The target is a TRASH domain-containing protein from Salinarchaeum.

Target sequence: MAESSVDEGPIQSVSTRIRLDGGSGECEACGGSIEGGERFKVAAVRTGGRIVYHDFCGGDCIDNWQTA

Starting nanobody, numbered sequentially along the chain: QVQLVESGGGLVQAGGSLRLSCAASGFTGSINFMAWYRQAPGKEREWVAAIIWDGGRTRYADSVKGRFTISRDNAKNTVYLQMNSLKPEDTAVYYCNVNIQLSPFIDADYWGQGTQVTVSA

Folding the sequences together gives this model.
């Protein structure tokens, strides 16, 4: 069981975004890079009364993050 | 049914300008972002510019930075691409892309049919 997926509240939404920021981002499931101009998934998760956003390469990585 | 109507392409001499427009309609939900891509003959489609619909943040491919400007009209669900200082290497079919959030967990991409931009020396 993936430890990170059970520490937070349920996912509230999932959306596709394009990375606009300079430099590279990182997928929270696989550690892969997300480069400028690339599409990625963002999951909004309620944590302690706040919404925290998590970045992923794609929907498979979200699924892995939640269940692995 | 979601429709993207592209316009503004054409033939222009190097150093000239063109303005592309793309209007999205026929959807429910909200736009996450709109973007422009282009594809030259014999090459892969490449990203040109994007605008995040909420807040209007933009980014450009290095090859067009400083020459192209993406902008939007929220009321018309329309994105524009102002292309200045055009070069022959900008010759391509330009495709409009929109990503729409259909529900909290589902979004989808839609593509225009493309508009030809030809820049002559």
């Amino acid at each position: 069981m993936a430890e990170s997926s059970v520490d937070e509240g349920p996912i509230q939404s999932v959306s596709t975004r394009i990375r606009l920021d300079g430099g590279s981002g990182e997928c929270e499931a696989c550690g892969g890079s997300i480069e400028g101009g690339e599409r990625f998934k963002v999951a909004a998760v309620r944590t302690g009364g706040r919404i925290v956003y998590h970045d992923f390469c794609g929907g498979d990585c979200i699924d892995n993050w939640q269940t692995a | 049914q979601v429709q993207l109507v592209e316009s503004g392409g054409g033939l222009v001499q190097a150093g000239g300008s063109l303005r592309l427009s793309c209007a999205a309609s026929g959807f429910t939900g909200s736009i996450n972002f709109m973007a422009w891509y282009r594809q030259a003959p014999g090459k892969e489609r490449e990203w040109v510019a994007a605008i995040i619909w909420d807040g209007g943040r933009t980014r450009y491919a290095d090859s067009v930075k400083g020459r192209f400007t993406i902008s939007r009209d929220n009321a018309k669900n329309t994105v524009y691409l102002q292309m200045n200082s055009l070069k022959p290497e900008d010759t391509a079919v330009y495709y409009c892309n929109v990503n729409i959030q259909l529900s909290p967990f589902i979004d989808a991409d839609y593509w225009g049919q493309g508009t030809q931009v030809t820049v002559s020396a």

Every structure and binding effect described here comes from computation, not from experiment.

## Design 1: F33Y+A50L+D107N

The binder's Phe33, in CDR1, packs against target Thr16, Arg17, Ile18 and Arg39, and Ala50, in CDR2, meets target Ile18. Asp107, in CDR3, hydrogen-bonds to target Thr16, touches Ser15 and pairs with Lys41.

Predicted binding is greatly weakened relative to the starting design, which remains the running best. No reliable pose emerges. Added bulk near target Ile18 or the lost charge could be responsible.

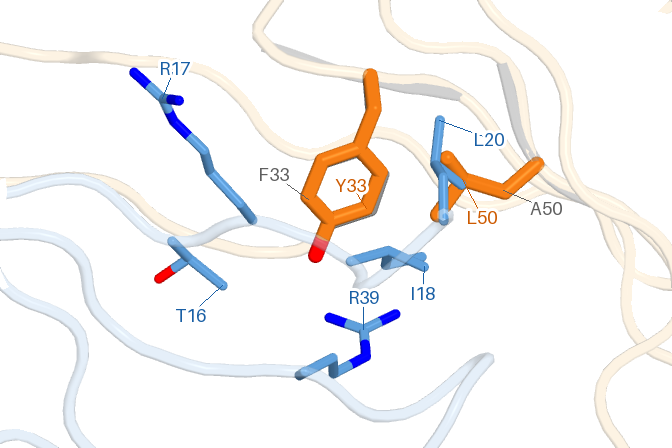
F33Y and A50L overlaid on the earlier pose near target Thr16, Ile18 and Arg39, with old side chains gray, new ones orange and target residues blue. Each close-up shows one of several predicted models, with close polar atoms joined by dashes; the discussion ignores those that don't recur across predictions.

## Design 2: I52D+R59T+D109E

In CDR2, Ile52 and Arg59 rest on target Leu20, and Arg59 hydrogen-bonds to the backbone of target Leu20 and Asp21. Asp109, in CDR3, forms a salt bridge with target Arg39.

As a result of these replacements, predicted affinity rises, and this becomes the running best. Asp52 and Thr59 still touch target Leu20, Thr59 hydrogen-bonds to target Asp21, and Glu109 adds packing to the salt bridge. Binder Arg57 loses its bridge to target Asp21. No single replacement can take the credit.

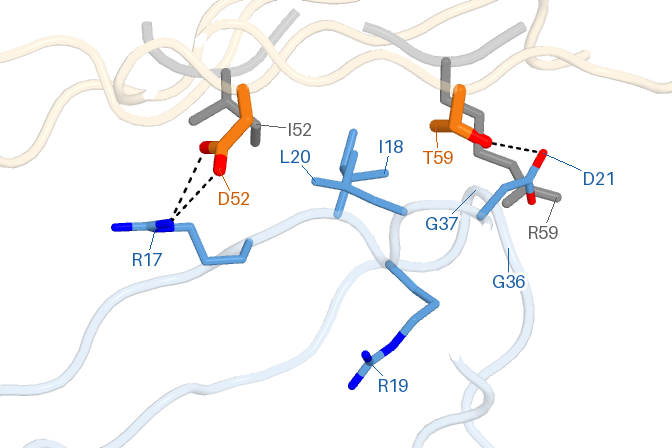
R59T and I52D near target Arg17, Leu20 and Asp21.

## Design 3: F33M+F105G

Phe33 covers target Thr16 to Ile18 and Arg39, while Phe105, in CDR3, lies along target Ile11 to Val14.

The predicted change in binding is a large decrease, and the complex cannot be modelled with confidence. Both replacements remove an aromatic ring, probably giving up broad packing against the target's strand.

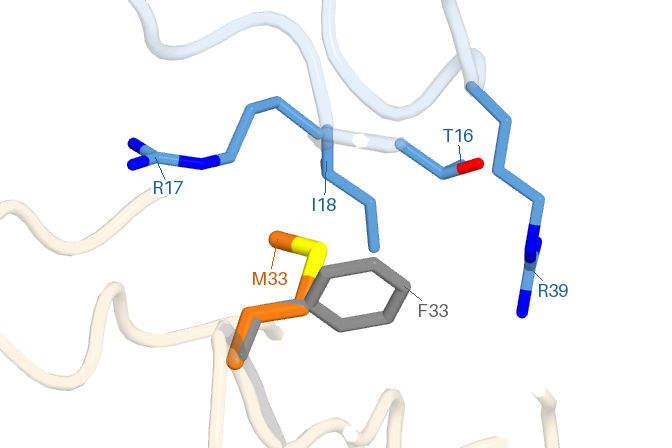
F33M overlaid on the earlier pose beside target Thr16, Arg17, Ile18 and Arg39.

## Design 4: D107I+E109R

Asp107 hydrogen-bonds to the backbone and side chain of target Thr16, and Glu109 pairs with target Arg39.

Carrying D107I+E109R, the binder is expected to attach far less firmly. Its placement is uncertain, but chemistry suggests two causes: isoleucine's side chain cannot hydrogen-bond, and arginine would face another positive charge.

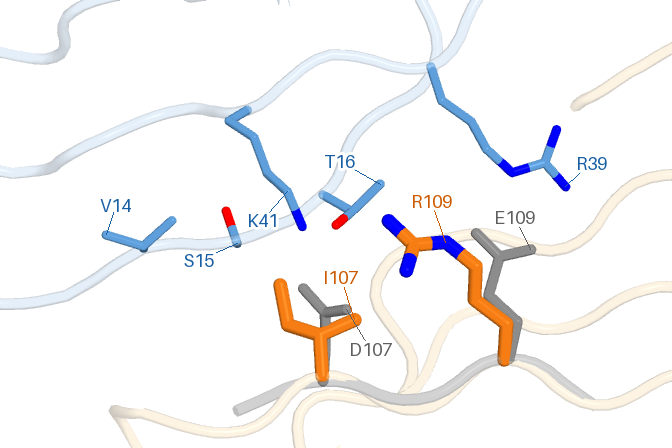
E109R and D107I overlaid on the earlier pose near target Thr16, Arg39 and Lys41.

## Design 5: R57Y

Arg57, in CDR2, packs against target Leu20.

Predicted binding is essentially unchanged, and the running best keeps arginine. Tyr57 makes the same contact, suggesting that a ring can cover the leucine about as well as arginine's hydrocarbon stem.

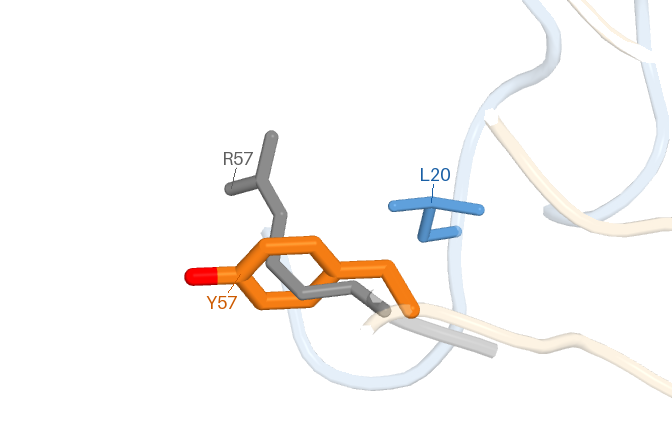
R57Y beside target Leu20.

## Design 6: Q101T+F105L

Gln101, in CDR3, hydrogen-bonds to the backbone of target Val14 and touches Ser15. Phe105 spans target Ile11 to Val14.

With these replacements, much predicted affinity is lost, and no dependable pose is found. Threonine may be too short to reach the backbone, and leucine may cover less of the strand.

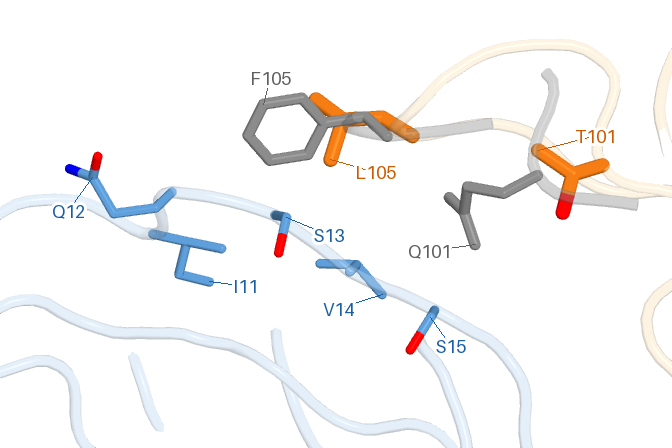
F105L and Q101T along target Ile11 to Ser15.

## Design 7: R57M+D107V

Arg57 leans on target Leu20, and Asp107 hydrogen-bonds to target Thr16.

The computed change in binding is a steep decrease, leaving the pose unresolved. Since position 57 accepts tyrosine, the likelier cause is valine, whose side chain offers target Thr16 no polar partner.

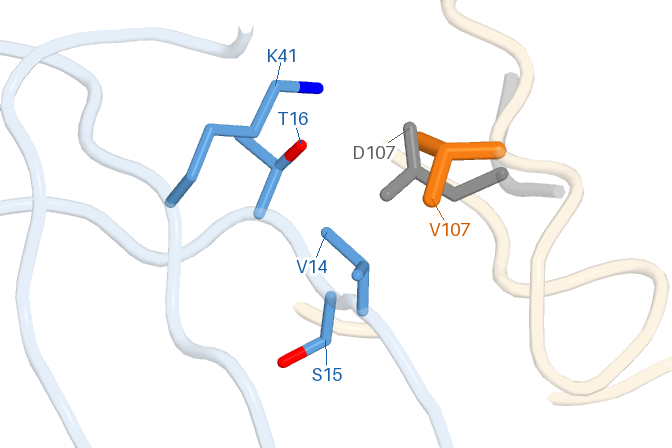
D107V near target Ser15, Thr16 and Lys41.

## Design 8: R57Y+P104L+D107Q

Arg57 contacts target Leu20, and Asp107 bonds to target Thr16. Pro104, in CDR3, touches target Ser13 and forms a backbone-to-backbone hydrogen bond with Val14.

This binder is predicted to hold on far less firmly, with no trustworthy pose. R57Y alone is neutral, so suspicion falls on CDR3: leucine adds bulk, and glutamine is longer than aspartate and uncharged.

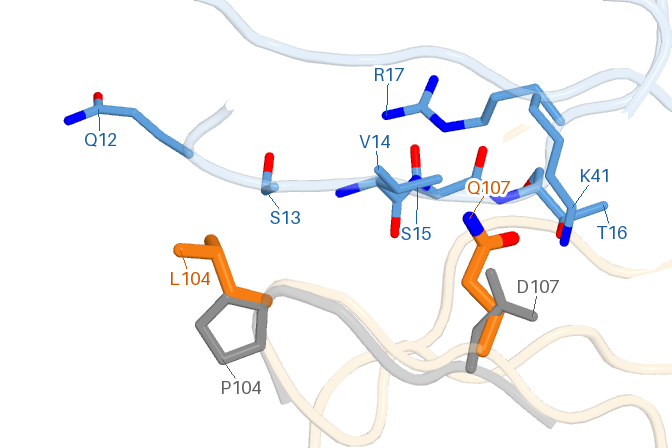
D107Q and P104L overlaid on the earlier pose along target Gln12 to Arg17.

## Design 9: F33H+A35W

Phe33 packs against target Thr16 to Ile18 and Arg39. Nearby in CDR1, Ala35 only grazes target Ile18.

Predicted binding is weakened relative to the running best. His33 retains only target Ile18, while Trp35 reaches Ile18 and Arg39. Binder Asp54 gains a salt bridge to target Arg17, but binder Trp47 and Ala50 lose contacts. The bulky tryptophan may push its neighbors off the target.

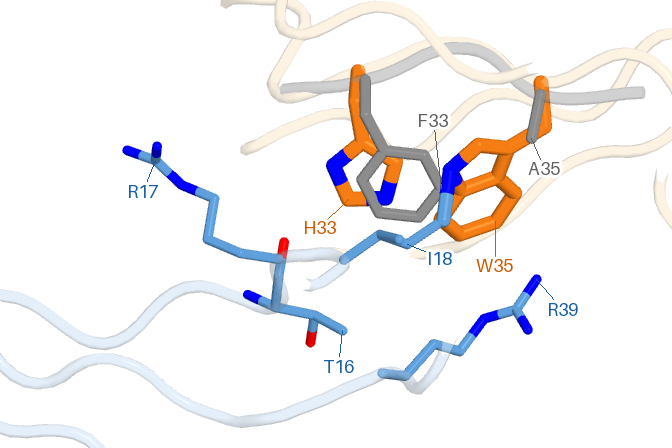
F33H and A35W beside target Thr16, Arg17, Ile18 and Arg39.

## Design 10: F33M+Q101H

Phe33 sits against target Thr16 to Ile18 and Arg39, and Gln101 bonds to the backbone of target Val14.

As a result of F33M+Q101H, predicted affinity falls sharply, and the binder cannot be placed reliably. Flexible methionine may pack less well than a ring, or histidine may miss the backbone bond.

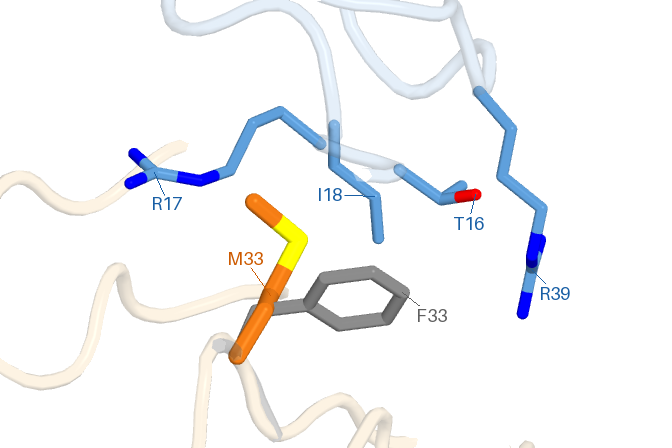
F33M overlaid on the earlier pose near target Thr16 to Ile18 and Arg39.

## Design 11: D52E

Asp52 lies against target Leu20.

The computed change in binding is negligible, so aspartate stays. Glu52 keeps the contact, though binder Trp47 slips off target Gly36. The exact length of this acidic side chain seems to matter little.

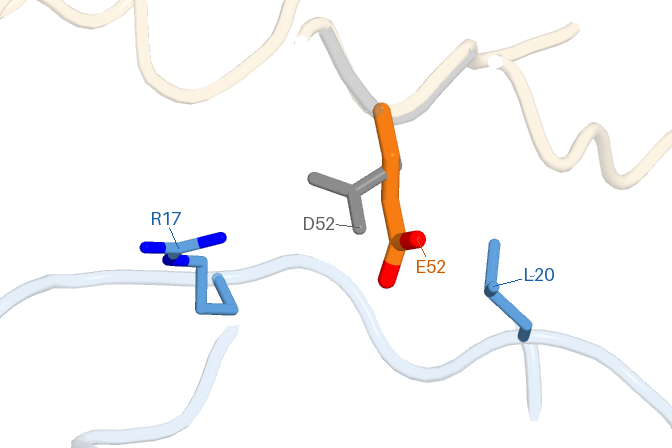
D52E near target Arg17 and Leu20.

## Design 12: F33M+R57W

Phe33 covers the patch around target Ile18, and Arg57 rests on target Leu20.

Carrying both replacements, the binder is expected to attach much less firmly, and its pose is uncertain. Every design with Met33 fares badly, which implicates the lost ring, although F33M is never tested alone.

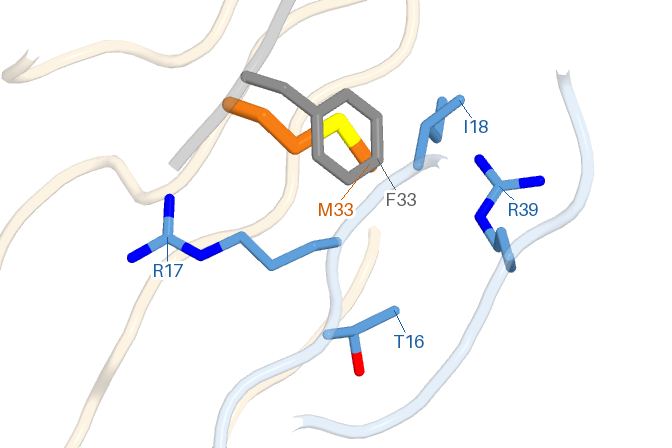
F33M beside target Thr16, Arg17, Ile18 and Arg39.

## Design 13: P104A

Pro104 touches target Ser13 and pairs its backbone with that of Val14.

Predicted binding is about level with the running best, which keeps proline. Ala104 preserves both interactions, presumably because a main-chain hydrogen bond does not require the proline ring.

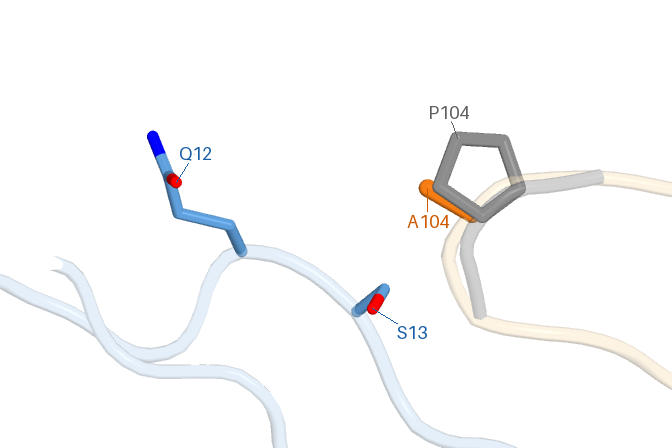
P104A beside target Gln12 and Ser13.

## Design 14: T59R

Thr59 packs against target Leu20 and Asp21 and hydrogen-bonds to the latter. The replacement restores the starting residue.

With T59R, predicted affinity is gained, giving a new running best. Arg59 touches target Leu20 and Gly36 and bonds to the backbone of Asp21, while binder Arg57 regains its salt bridge to that aspartate. A long, positive side chain appears to suit this acidic loop, so design 2 probably gained despite R59T.

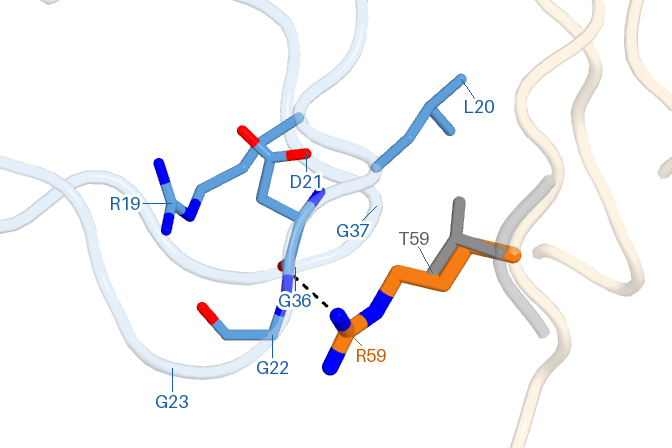
T59R beside target Leu20, Asp21 and Gly36.

## Design 15: N32H+F33W+N97D

Asn32, in CDR1, skims target Ser15 to Arg17, and Phe33 covers target Thr16 to Ile18 and Arg39. Asn97, in CDR3, hydrogen-bonds to target Arg39.

The predicted change in binding is a decrease. Yet His32 packs against target Ser15 and Arg17, Trp33 bonds to the backbone of target Thr16, and Asp97 forms a salt bridge with target Arg39. Contacts lost by binder Trp47, Ala50 and Glu109 may outweigh these gains, perhaps because the larger rings shift the fit.

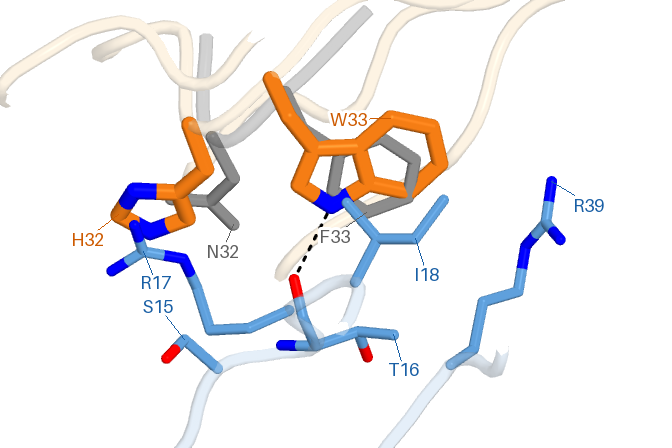
F33W and N32H near target Ser15 to Ile18 and Arg39.

## Design 16: F33V+P104H+E109R

Phe33 packs around target Ile18, Pro104 bonds to the backbone of target Val14, and Glu109 pairs with target Arg39.

This binder is expected to grip far less firmly, and no convincing pose appears. Valine's short reach, histidine's bulk and repulsion from target Arg39 are all plausible causes.

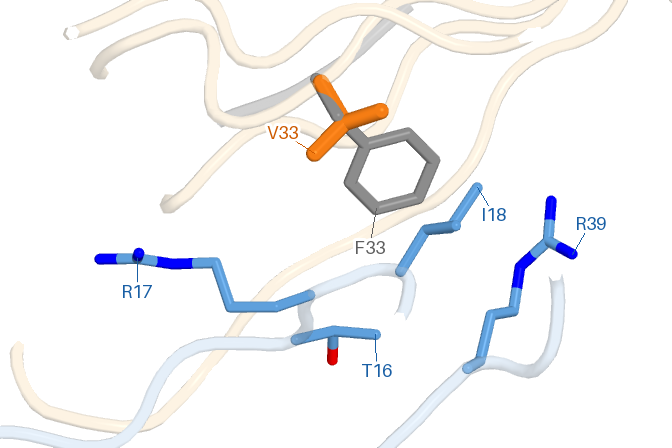
F33V overlaid on the earlier pose beside target Thr16 to Ile18 and Arg39.

## Design 17: T58S+E109D

Thr58, in CDR2, only brushes target Leu20. Glu109 packs against target Arg39 and forms a salt bridge with it.

Predicted binding is improved, and this design becomes the running best. Ser58 remains marginal, and the restored Asp109 keeps the bridge without the packing. Binder Asp107 gains contact with target Ser15, while binder Arg59 nears the like-charged target Arg19. These contacts do not readily explain the gain.

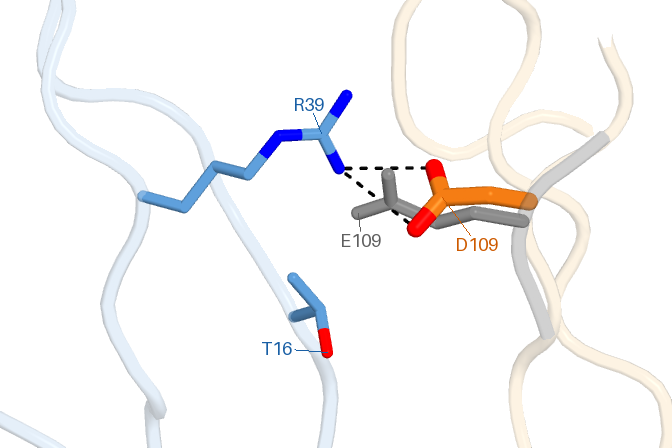
E109D near target Thr16 and Arg39.

## Design 18: R57K+F105L+D109N

Arg57 touches target Leu20 and pairs with Asp21, Phe105 lines target Ile11 to Val14, and Asp109 pairs with target Arg39.

As a result of these replacements, predicted affinity drops greatly. Lys57 keeps its packing but loses the salt bridge, Leu105 reaches only target Ser13, and Asn109 offers target Arg39 just a neutral hydrogen bond. The losses probably add up.

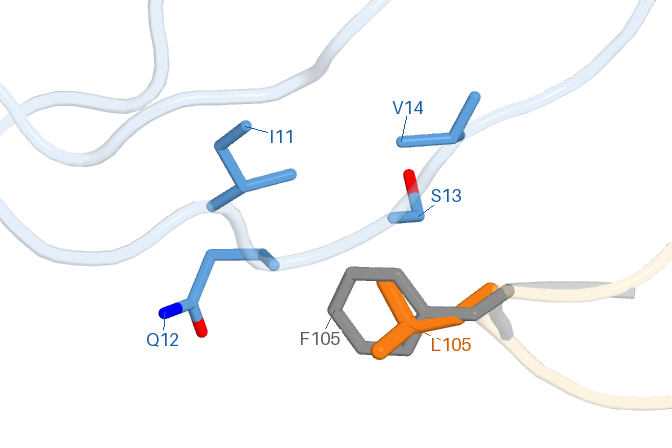
F105L along target Ile11 to Val14.

## Design 19: F33I+D52K

Phe33 lies over target Thr16 to Ile18 and Arg39, and Asp52 touches target Leu20.

The computed change in binding is a large decrease, with no credible pose. Isoleucine lacks the flat ring, and lysine may be unwelcome near target Arg17.

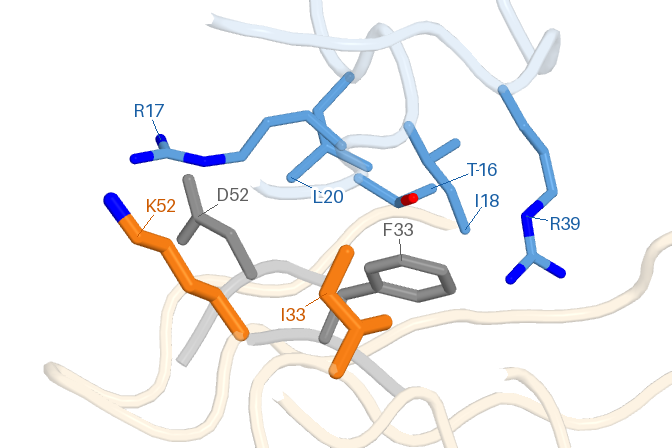
F33I and D52K near target Arg17, Ile18, Leu20 and Arg39.

## The overall best

Design 17 is the overall best: QVQLVESGGGLVQAGGSLRLSCAASGFTGSINFMAWYRQAPGKEREWVAAIDWDGGRSRYADSVKGRFTISRDNAKNTVYLQMNSLKPEDTAVYYCNVNIQLSPFIDADYWGQGTQVTVSA

It differs from the start only by I52D+T58S, neither tested alone. Its predicted binding is far better than the start's, and its modelled interface is moderately confident.

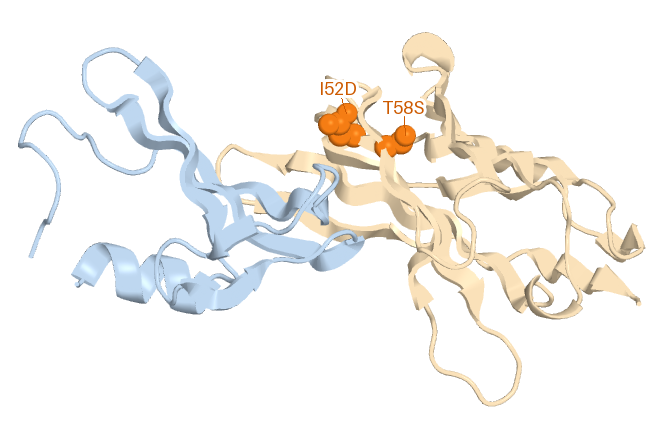
The final complex, with the target pale blue, the binder pale orange and the side chains that differ from the start as orange spheres.

## What the predictions favor

Along the target's strand from Ile11 to Ile18, the predictions favor phenylalanine at binder positions 33 and 105 for broad packing, and Gln101 and Asp107 for hydrogen bonds to target Val14 and Thr16. Every design replacing one of these fares worse, though always with other replacements present. Position 104 bonds through its backbone and accepts proline or alanine.

Target Arg39 is best met by an acid at binder position 109, supported by hydrogen bonds from binder Tyr37 and Asn97. At the target's Leu20 and Asp21, the predictions favor Arg59, an acid at 52, and arginine at 57, where tyrosine is also tolerated. Ser58 belongs to the best design, but its role is unclear.

The predictions argue against extra bulk at binder positions 35 and 50 near target Ile18, positive charge at 52 or 109, and the loss of the phenylalanine rings or Asp107.